# Mutating an antibody Fv against a DUF4351 domain-containing protein

The target was a DUF4351 domain-containing protein from Massilimicrobiota timonensis.

Target sequence: MCQAIRDYGKENLNKGKSIGRNEGIIQTLIKLLKSKLGHLSKDTLATIQSCTQEQLDSLTVHIFDINSEEDIFQFIL

Starting Fv, numbered sequentially along each chain: VH: QVQLQQSAAELARPGASVKMSCKASGYTFTRRAIHWIKQRPGQGLEWIGYILPNGSYTEYNQKFRDKTTLTADKSSSTAYMQLSSLTSEDSAVYYCARLVNPSNYSGYWGQGTLVTVSA VL: QAVVTQESALTTSPGETVTLTCRSSTGADPTSHAFNWVQEKPDHLFTGLIGGNNKRIPGVPARFSGSLIGDKAALTITGAQTEDEAIYFCALDTDTDFVFGGGTKLTVL

Backbone model:
Amino acid sequence: MCQAIRDYGKENLNKGKSIGRNEGIIQTLIKLLKSKLGHLSKDTLATIQSCTQEQLDSLTVHIFDINSEEDIFQFIL
Amino acid sequence: QVQLQQSAAELARPGASVKMSCKASGYTFTRRAIHWIKQRPGQGLEWIGYILPNGSYTEYNQKFRDKTTLTADKSSSTAYMQLSSLTSEDSAVYYCARLVNPSNYSGYWGQGTLVTVSA
Amino acid sequence: QAVVTQESALTTSPGETVTLTCRSSTGADPTSHAFNWVQEKPDHLFTGLIGGNNKRIPGVPARFSGSLIGDKAALTITGAQTEDEAIYFCALDTDTDFVFGGGTKLTVL
Repeated sequence: MCQAIRDYGKENLNKGKSIGRNEGIIQTLIKLLKSKLGHLSKDTLATIQSCTQEQLDSLTVHIFDINSEEDIFQFIL
Repeated sequence: QVQLQQSAAELARPGASVKMSCKASGYTFTRRAIHWIKQRPGQGLEWIGYILPNGSYTEYNQKFRDKTTLTADKSSSTAYMQLSSLTSEDSAVYYCARLVNPSNYSGYWGQGTLVTVSA
Repeated sequence: QAVVTQESALTTSPGETVTLTCRSSTGADPTSHAFNWVQEKPDHLFTGLIGGNNKRIPGVPARFSGSLIGDKAALTITGAQTEDEAIYFCALDTDTDFVFGGGTKLTVL
């Protein structure tokens, strides 16, 4: 019981750190993509908002290969 | 083949709530937003909002924020819209849709669910 | 909230080129928003045509094209056909809103 409570607390802290980092990355990617592409559709914005850390890392690594909204979906498969 | 199959027409009294469904097939349900649109006779089309089933991320038109609740069940590939505190102004046909997007899909719409609010 | 305005009705003939327009009170700046086009045929049959101002949805006939002309969005049907008789809605996609115009009833005689 006490060990399970401590494990739960540690897990929630790590989730909080990951969520905060992802929000910062998401906002930066949205700004960069708008700068490259112009307006992003609501579907594209929603998709970026829901990306995992691995998907955000893929978008970041391939930012210079993204020249259309269609390209965004290619790198988050 | 992408399909959005909507639930049957609803008849409800003022003050009640209704919950309609939109079952998606032919694509990965969690990867694309489901939008909801209202059509009243003579009033054209109004965008209500969308849900992205992965993570249940939602965005609402301010006009509908207090009227509507969007949810999704990933296991059944079904999106839901609940309308609360019904009035006669809620009588309309409601569509779920995969809206037009320049990336790799056609704008598919469901057949519509008629809601009639009658005293 | 943006106001999106379309012609209420237009008439054309088979083989003619017709242009439907769509104006937003917020202008036509492609860095801040995009125009989409949707076709409604009888019995509430809705089909997407154009997204991102000018991107034709796969499967949509090549006679349909989208563009920005001045401060308006335009849907051009080059060589209209009788089956193109329908109501055409434009919609403005912004970061915070998705706003439909009133629709243009196109008659092909």

Every structure and outcome here was computed, and none was measured.

## VH Y57→F, VL D93→S and D97→P

According to the structural model, these mutations greatly decreased binding, and the candidate could not be placed reliably. In the parent (here the starting design), VL D93 in CDR-L3 hydrogen-bonded to target H39 and the backbone of target K42. Serine is shorter and uncharged, so it may have broken that network, although the other mutations could have contributed.

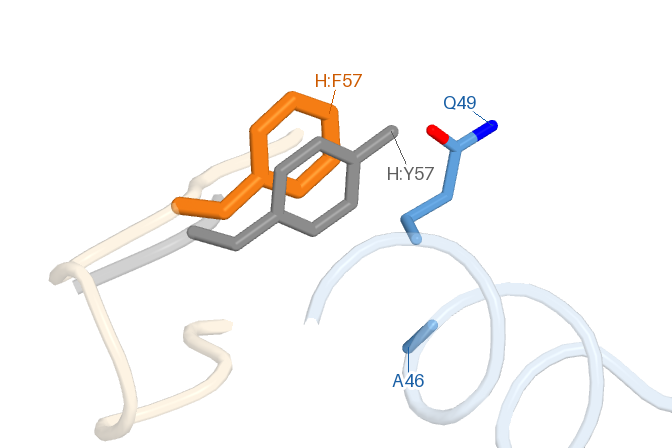
VH Y57→F, laid onto the parent's pose near target A46 and Q49, with the old side chain gray, the new one orange and target residues blue. In every panel, a dashed line is a polar contact in that particular model; a bond that most other predictions lack is treated as absent in the text.

## VH N54→Y, Y57→E and Y105→F

The predicted binding call for this trio was weaker than the parent, with no dependable pose. VH Y57 in CDR-H2 had packed against target Q49, while VH N54 only grazed target S50. Replacing the ring with charged glutamate may have cost packing.

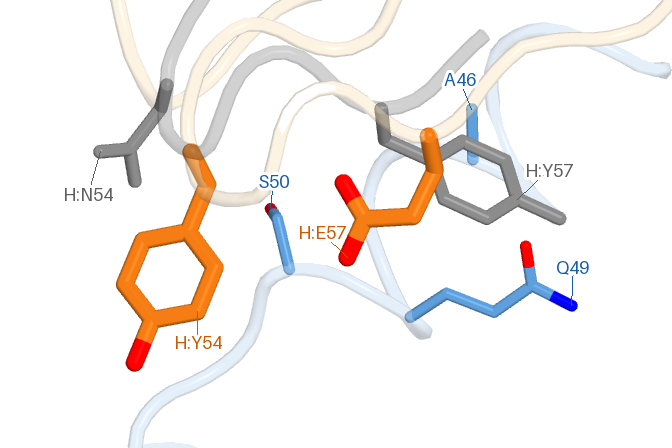
VH Y57→E and N54→Y beside target A46, Q49 and S50.

## VH L52→P, VL T31→I and D97→E

This candidate was predicted to bind worse, and its placement was uncertain. Of the original residues, only VH L52 made substantial contact, against helical target A46. Proline offers less reach and restricts the backbone, so it might have distorted CDR-H2.

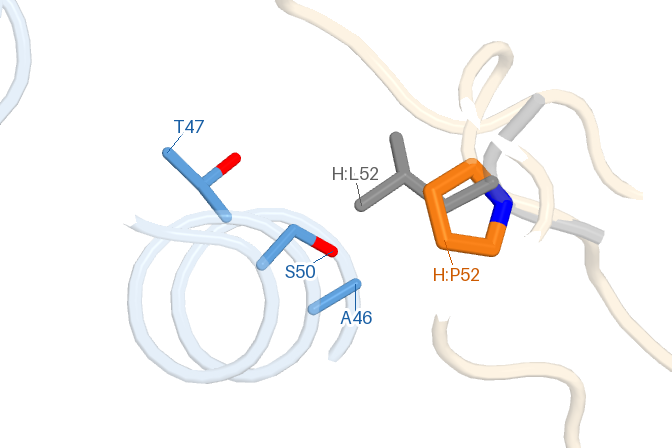
VH L52→P beside target A46, T47 and S50.

## VL D93→G and D95→N

After these mutations, the binder showed a large loss in predicted affinity and had no trustworthy pose. VL D95 had formed a salt bridge with target K34. Neutral asparagine cannot preserve that, and glycine cannot supply the side-chain hydrogen bonds of VL D93. Either loss could have mattered.

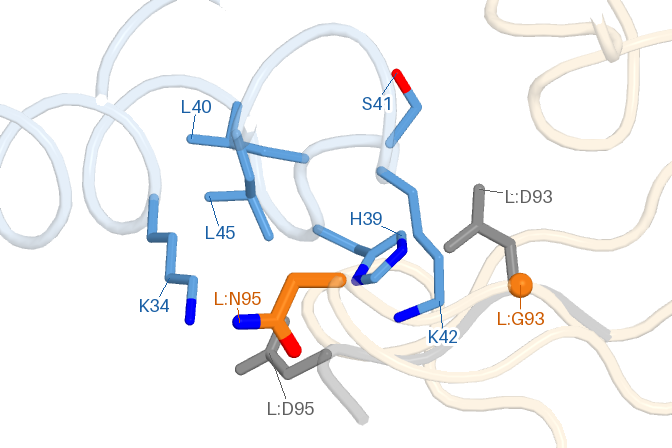
VL D93→G and D95→N, laid onto the parent's pose near target K34, H39 and K42.

## VH Y57→I, VL T31→S and H33→Q

In the model, these mutations increased binding, and the candidate became the parent. VH I57 kept the packing on target Q49 and added target S50, suggesting that a compact, branched side chain suited this helix face. Both CDR-L1 positions still only brushed the target. Isoleucine was the likeliest contributor, but it was not tested alone.

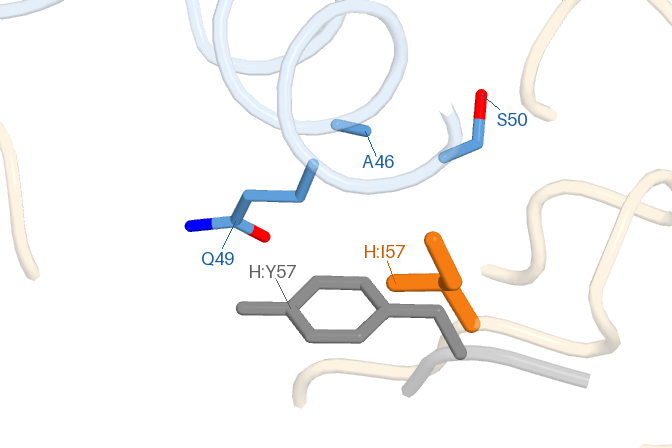
VH Y57→I beside target A46, Q49 and S50.

## VH A33→L and E59→D

For this pair, the computed call was essentially unchanged, and the parent stayed. Leucine in CDR-H1 packed against target K42, D43 and A46, where alanine had scarcely reached the surface. However, the shorter VH D59 lost the salt bridge to target K42, and VH I57 lost its packing on target Q49. Gains and losses may have cancelled.

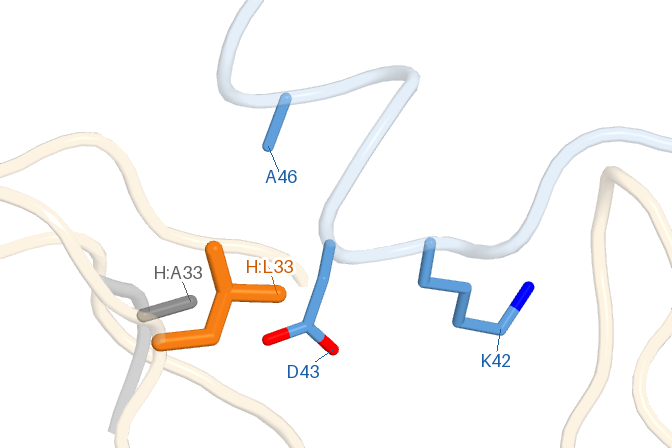
VH A33→L beside target K42, D43 and A46.

## VH R32→Y and I57→L, VL D93→T and F98→Y

This combination was predicted to bind far worse and yielded no reliable pose. All the replaced residues had made contact: VH R32 with target F73, VH I57 with target Q49 and S50, and VL F98 with target K42. The VL D93 carboxylate was gone again, a recurring but unproven suspect.

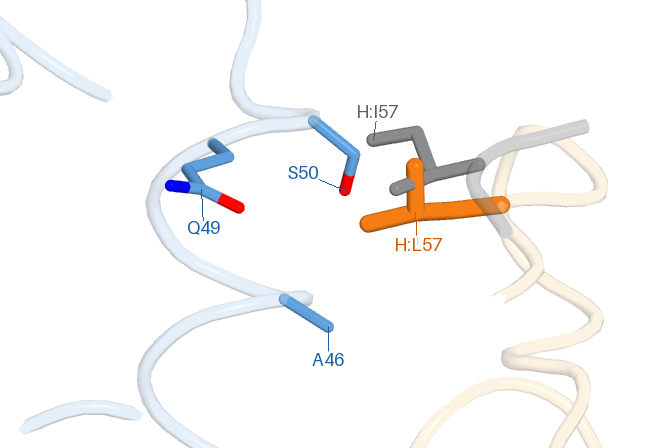
VH I57→L beside target A46, Q49 and S50.

## VH N54→D and VL T94→S

With these mutations, predicted affinity fell below the parent's. VH D54 still grazed target S50, and VL S94 retained the backbone hydrogen bond to target K42. The contacts did not explain the decline.

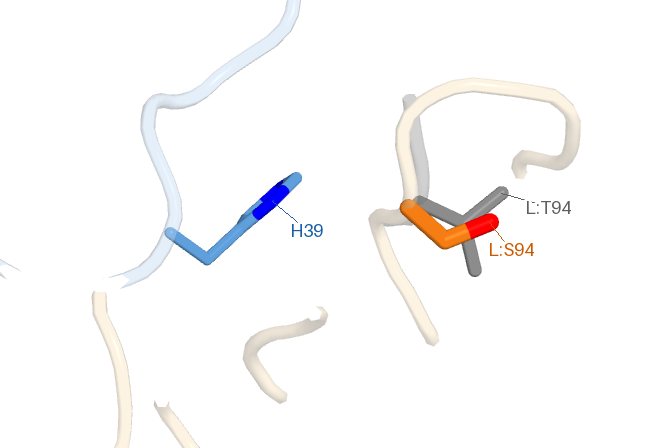
VL T94→S with target H39.

## VH R32→Y, VL Q33→Y and A34→G

The structural model indicated that these mutations decreased binding. Tyrosine lost the packing of VH R32 on target F73. The mutated VL positions remained marginal contacts, but neighboring VL P30 and S32 lost their backbone hydrogen bonds to target H39. A shift in CDR-L1 was a plausible cause, since even peripheral residues can shape a loop.

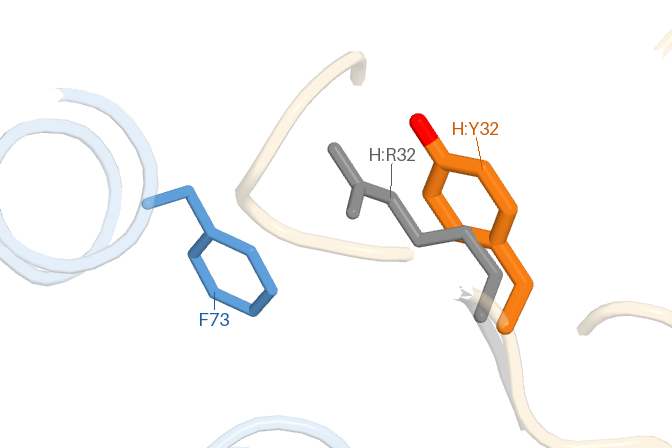
VH R32→Y with target F73.

## VH S103→N, VL D93→G, D95→S and F98→D

The predicted call here was much weaker binding, without a credible pose. CDR-L3 gave up the acids that had engaged target H39 and K34, along with the ring against target K42. VH S103 had packed on target F73, but its part could not be separated.

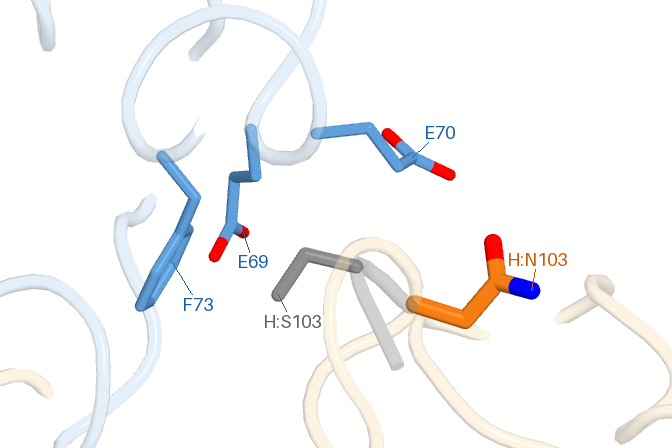
VH S103→N, laid onto the parent's pose near target E69, E70 and F73.

## VH N54→K and T58→I

This candidate was predicted to bind better and was carried forward as the parent. Where asparagine had only skimmed target S50, the longer lysine packed against it and hydrogen-bonded to target Q55. VH I58 made no lasting contact, though adjacent VH I57 gained packing on target A46. Lysine's reach probably helped, perhaps alongside an indirect effect of VH I58.

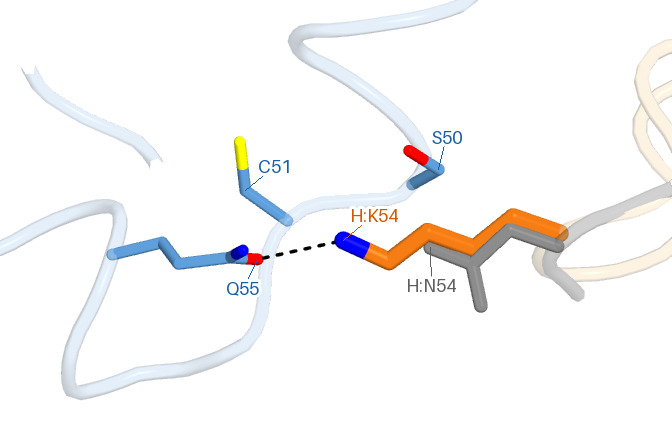
VH N54→K beside target S50, C51 and Q55.

## VH P102→R and S103→T, VL D93→N

After these mutations, predicted affinity dropped steeply and the pose was unresolved. The original CDR-H3 residues had packed against target E69, E70 and F73. Arginine might seem suited to those acids, but any benefit was hidden. Asparagine resembles VL D93 in shape, hinting that charge or hydrogen-bond acceptors mattered there, though the VH mutations confounded the comparison.

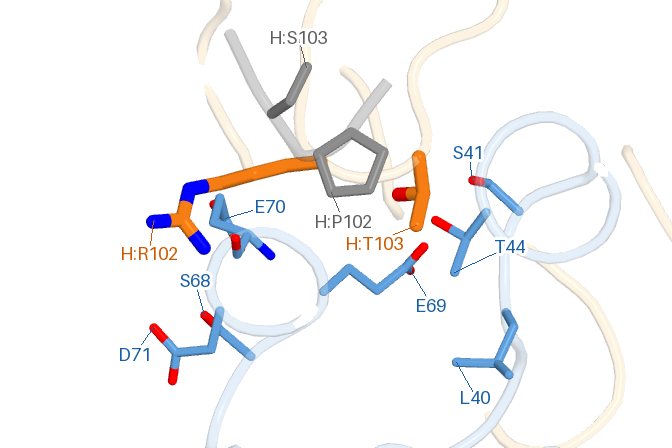
VH P102→R and S103→T, laid onto the parent's pose near target T44, E69 and E70.

## VH R32→Y and Y50→L, VL T94→P

According to the model, these mutations left binding about the same, so the parent was retained. VH Y32 again missed target F73, suggesting that this contact was dispensable. VH L50 kept target K42 but lost A46. Backbone hydrogen bonds to target K42 disappeared at VL 94 and 95 while one appeared at VL T96, perhaps compensating. VL D93 also lost a hydrogen bond to target H39.

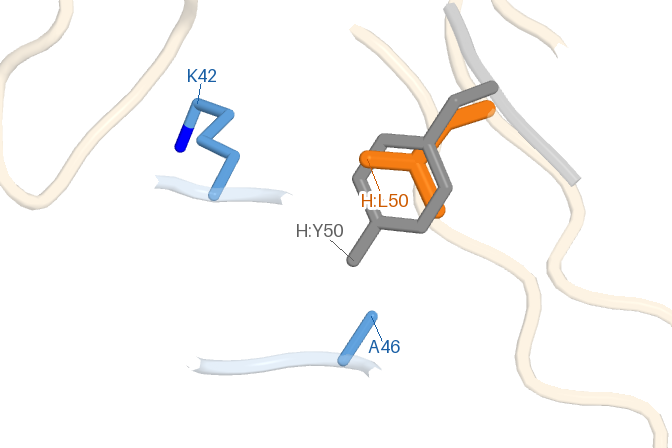
VH Y50→L beside target K42 and A46.

## VH N101→D, VL S32→D and D97→G

The computed call for this set was weaker binding. VH N101 had packed against target D43, and aspartate kept that position while bringing like charges together. Repulsion was the likely explanation, as the contacts at both VL positions were unchanged.

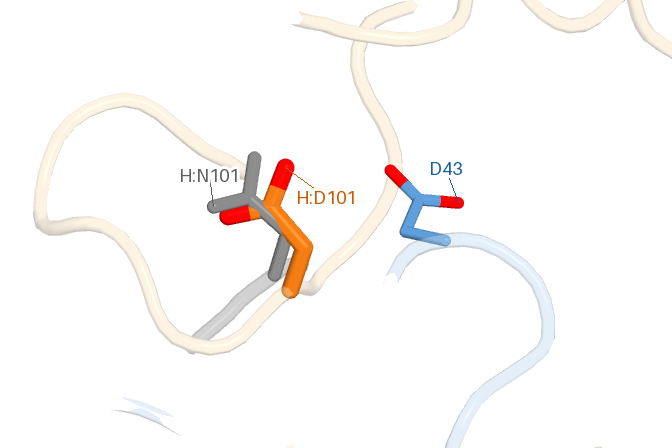
VH N101→D beside target D43, with the parent laid onto the new pose.

## VH P102→L and Y105→F, VL K55→R and F98→L

This candidate was predicted to bind much worse. Phenylalanine lost the hydrogen bond and packing that VH Y105 had made with target E70. Otherwise, VH L102 still packed on target E69 and E70, VL R55 kept the salt bridge to target E70, and VL L98 stayed against target K42. The contacts did not clearly account for so large a drop.

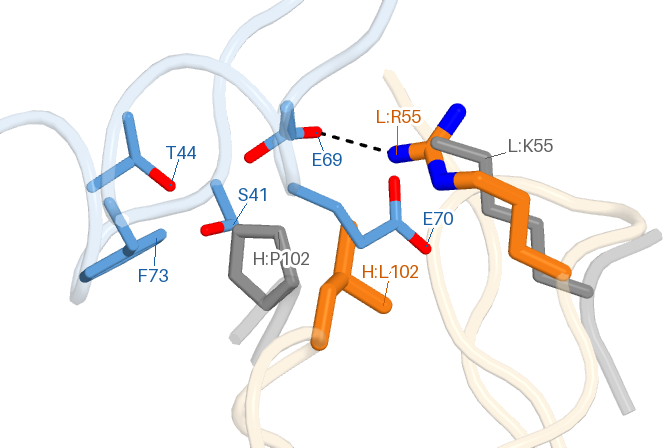
VH P102→L and VL K55→R near target E69, E70 and F73.

## VH S56→G, P102→G and Y105→P, VL T96→D

After these mutations, the binder gained predicted affinity and replaced the parent. VH G102 and P105 made only glancing contact with the target's E69 and E70 patch, so the tyrosine's hydrogen bond was evidently not essential. VH G56 stayed off the interface, VL D96 remained at the edge of target K42, and VL D93 gained packing on target S41. Moving glycine and proline may have improved loop geometry, but no mutation was isolated.

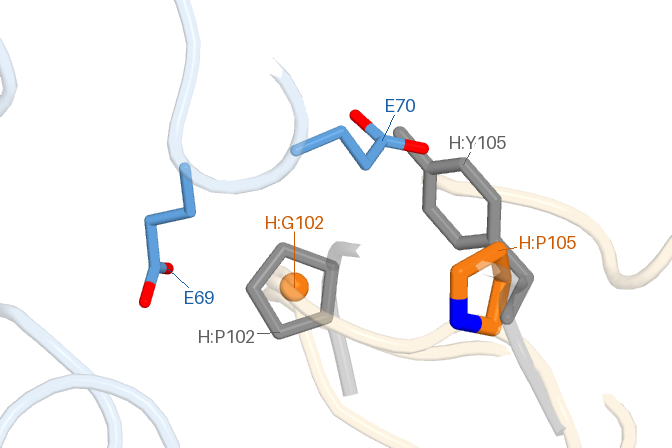
VH P102→G and Y105→P near target E69 and E70, with the parent laid onto the new pose.

## The final design

That candidate was the best overall, with a confidently modelled interface and far better predicted binding than the start. It carried VH K54, G56, I57, I58, G102 and P105, plus VL S31, Q33 and D96.

Final sequence: VH: QVQLQQSAAELARPGASVKMSCKASGYTFTRRAIHWIKQRPGQGLEWIGYILPKGGIIEYNQKFRDKTTLTADKSSSTAYMQLSSLTSEDSAVYYCARLVNGSNPSGYWGQGTLVTVSA VL: QAVVTQESALTTSPGETVTLTCRSSTGADPSSQAFNWVQEKPDHLFTGLIGGNNKRIPGVPARFSGSLIGDKAALTITGAQTEDEAIYFCALDTDDDFVFGGGTKLTVL

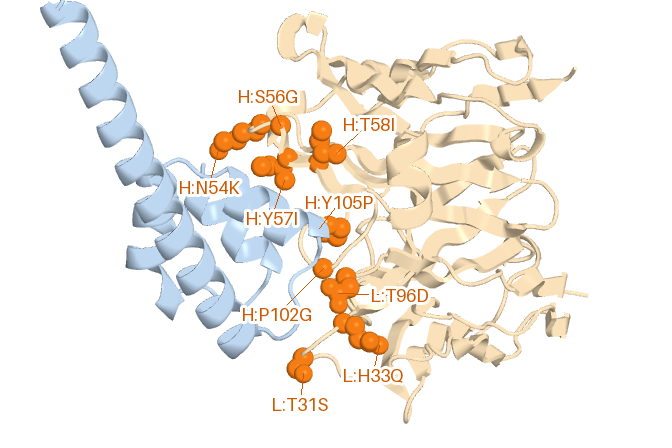
The final complex, with the target pale blue, the binder pale orange and the mutated side chains as orange spheres.

## What the predictions favor

The predictions favored keeping the polar network around target K34, H39 and K42. This meant aspartates at VL 93 and 95, and a CDR-L1 shape that let VL P30 and S32 bond to target H39 through their backbones. Every candidate that replaced VL D93 fared far worse, though always with other mutations present. Target K42 was also flanked by aromatic VH W47, VH Y50 and VL F98, and paired with VH E59, whose reach aspartate did not match.

Along target A46, Q49 and S50, the models favored aliphatic packing from VH L52 and I57, with a long hydrogen-bond donor, VH K54, reaching target Q55. Target D43 was served by neutral polar partners, VH H35 and N101. Small VH S103 hydrogen-bonded to target S41 and T44, and basic VL K55 paired with target E70.

The predictions argued against an acid beside target D43, proline at VH 52 and stripping the CDR-L3 acids. Larger side chains at VH 102 appeared only in poorer candidates, while the best had glycine. Since mutations always came in groups, each preference remained an inference.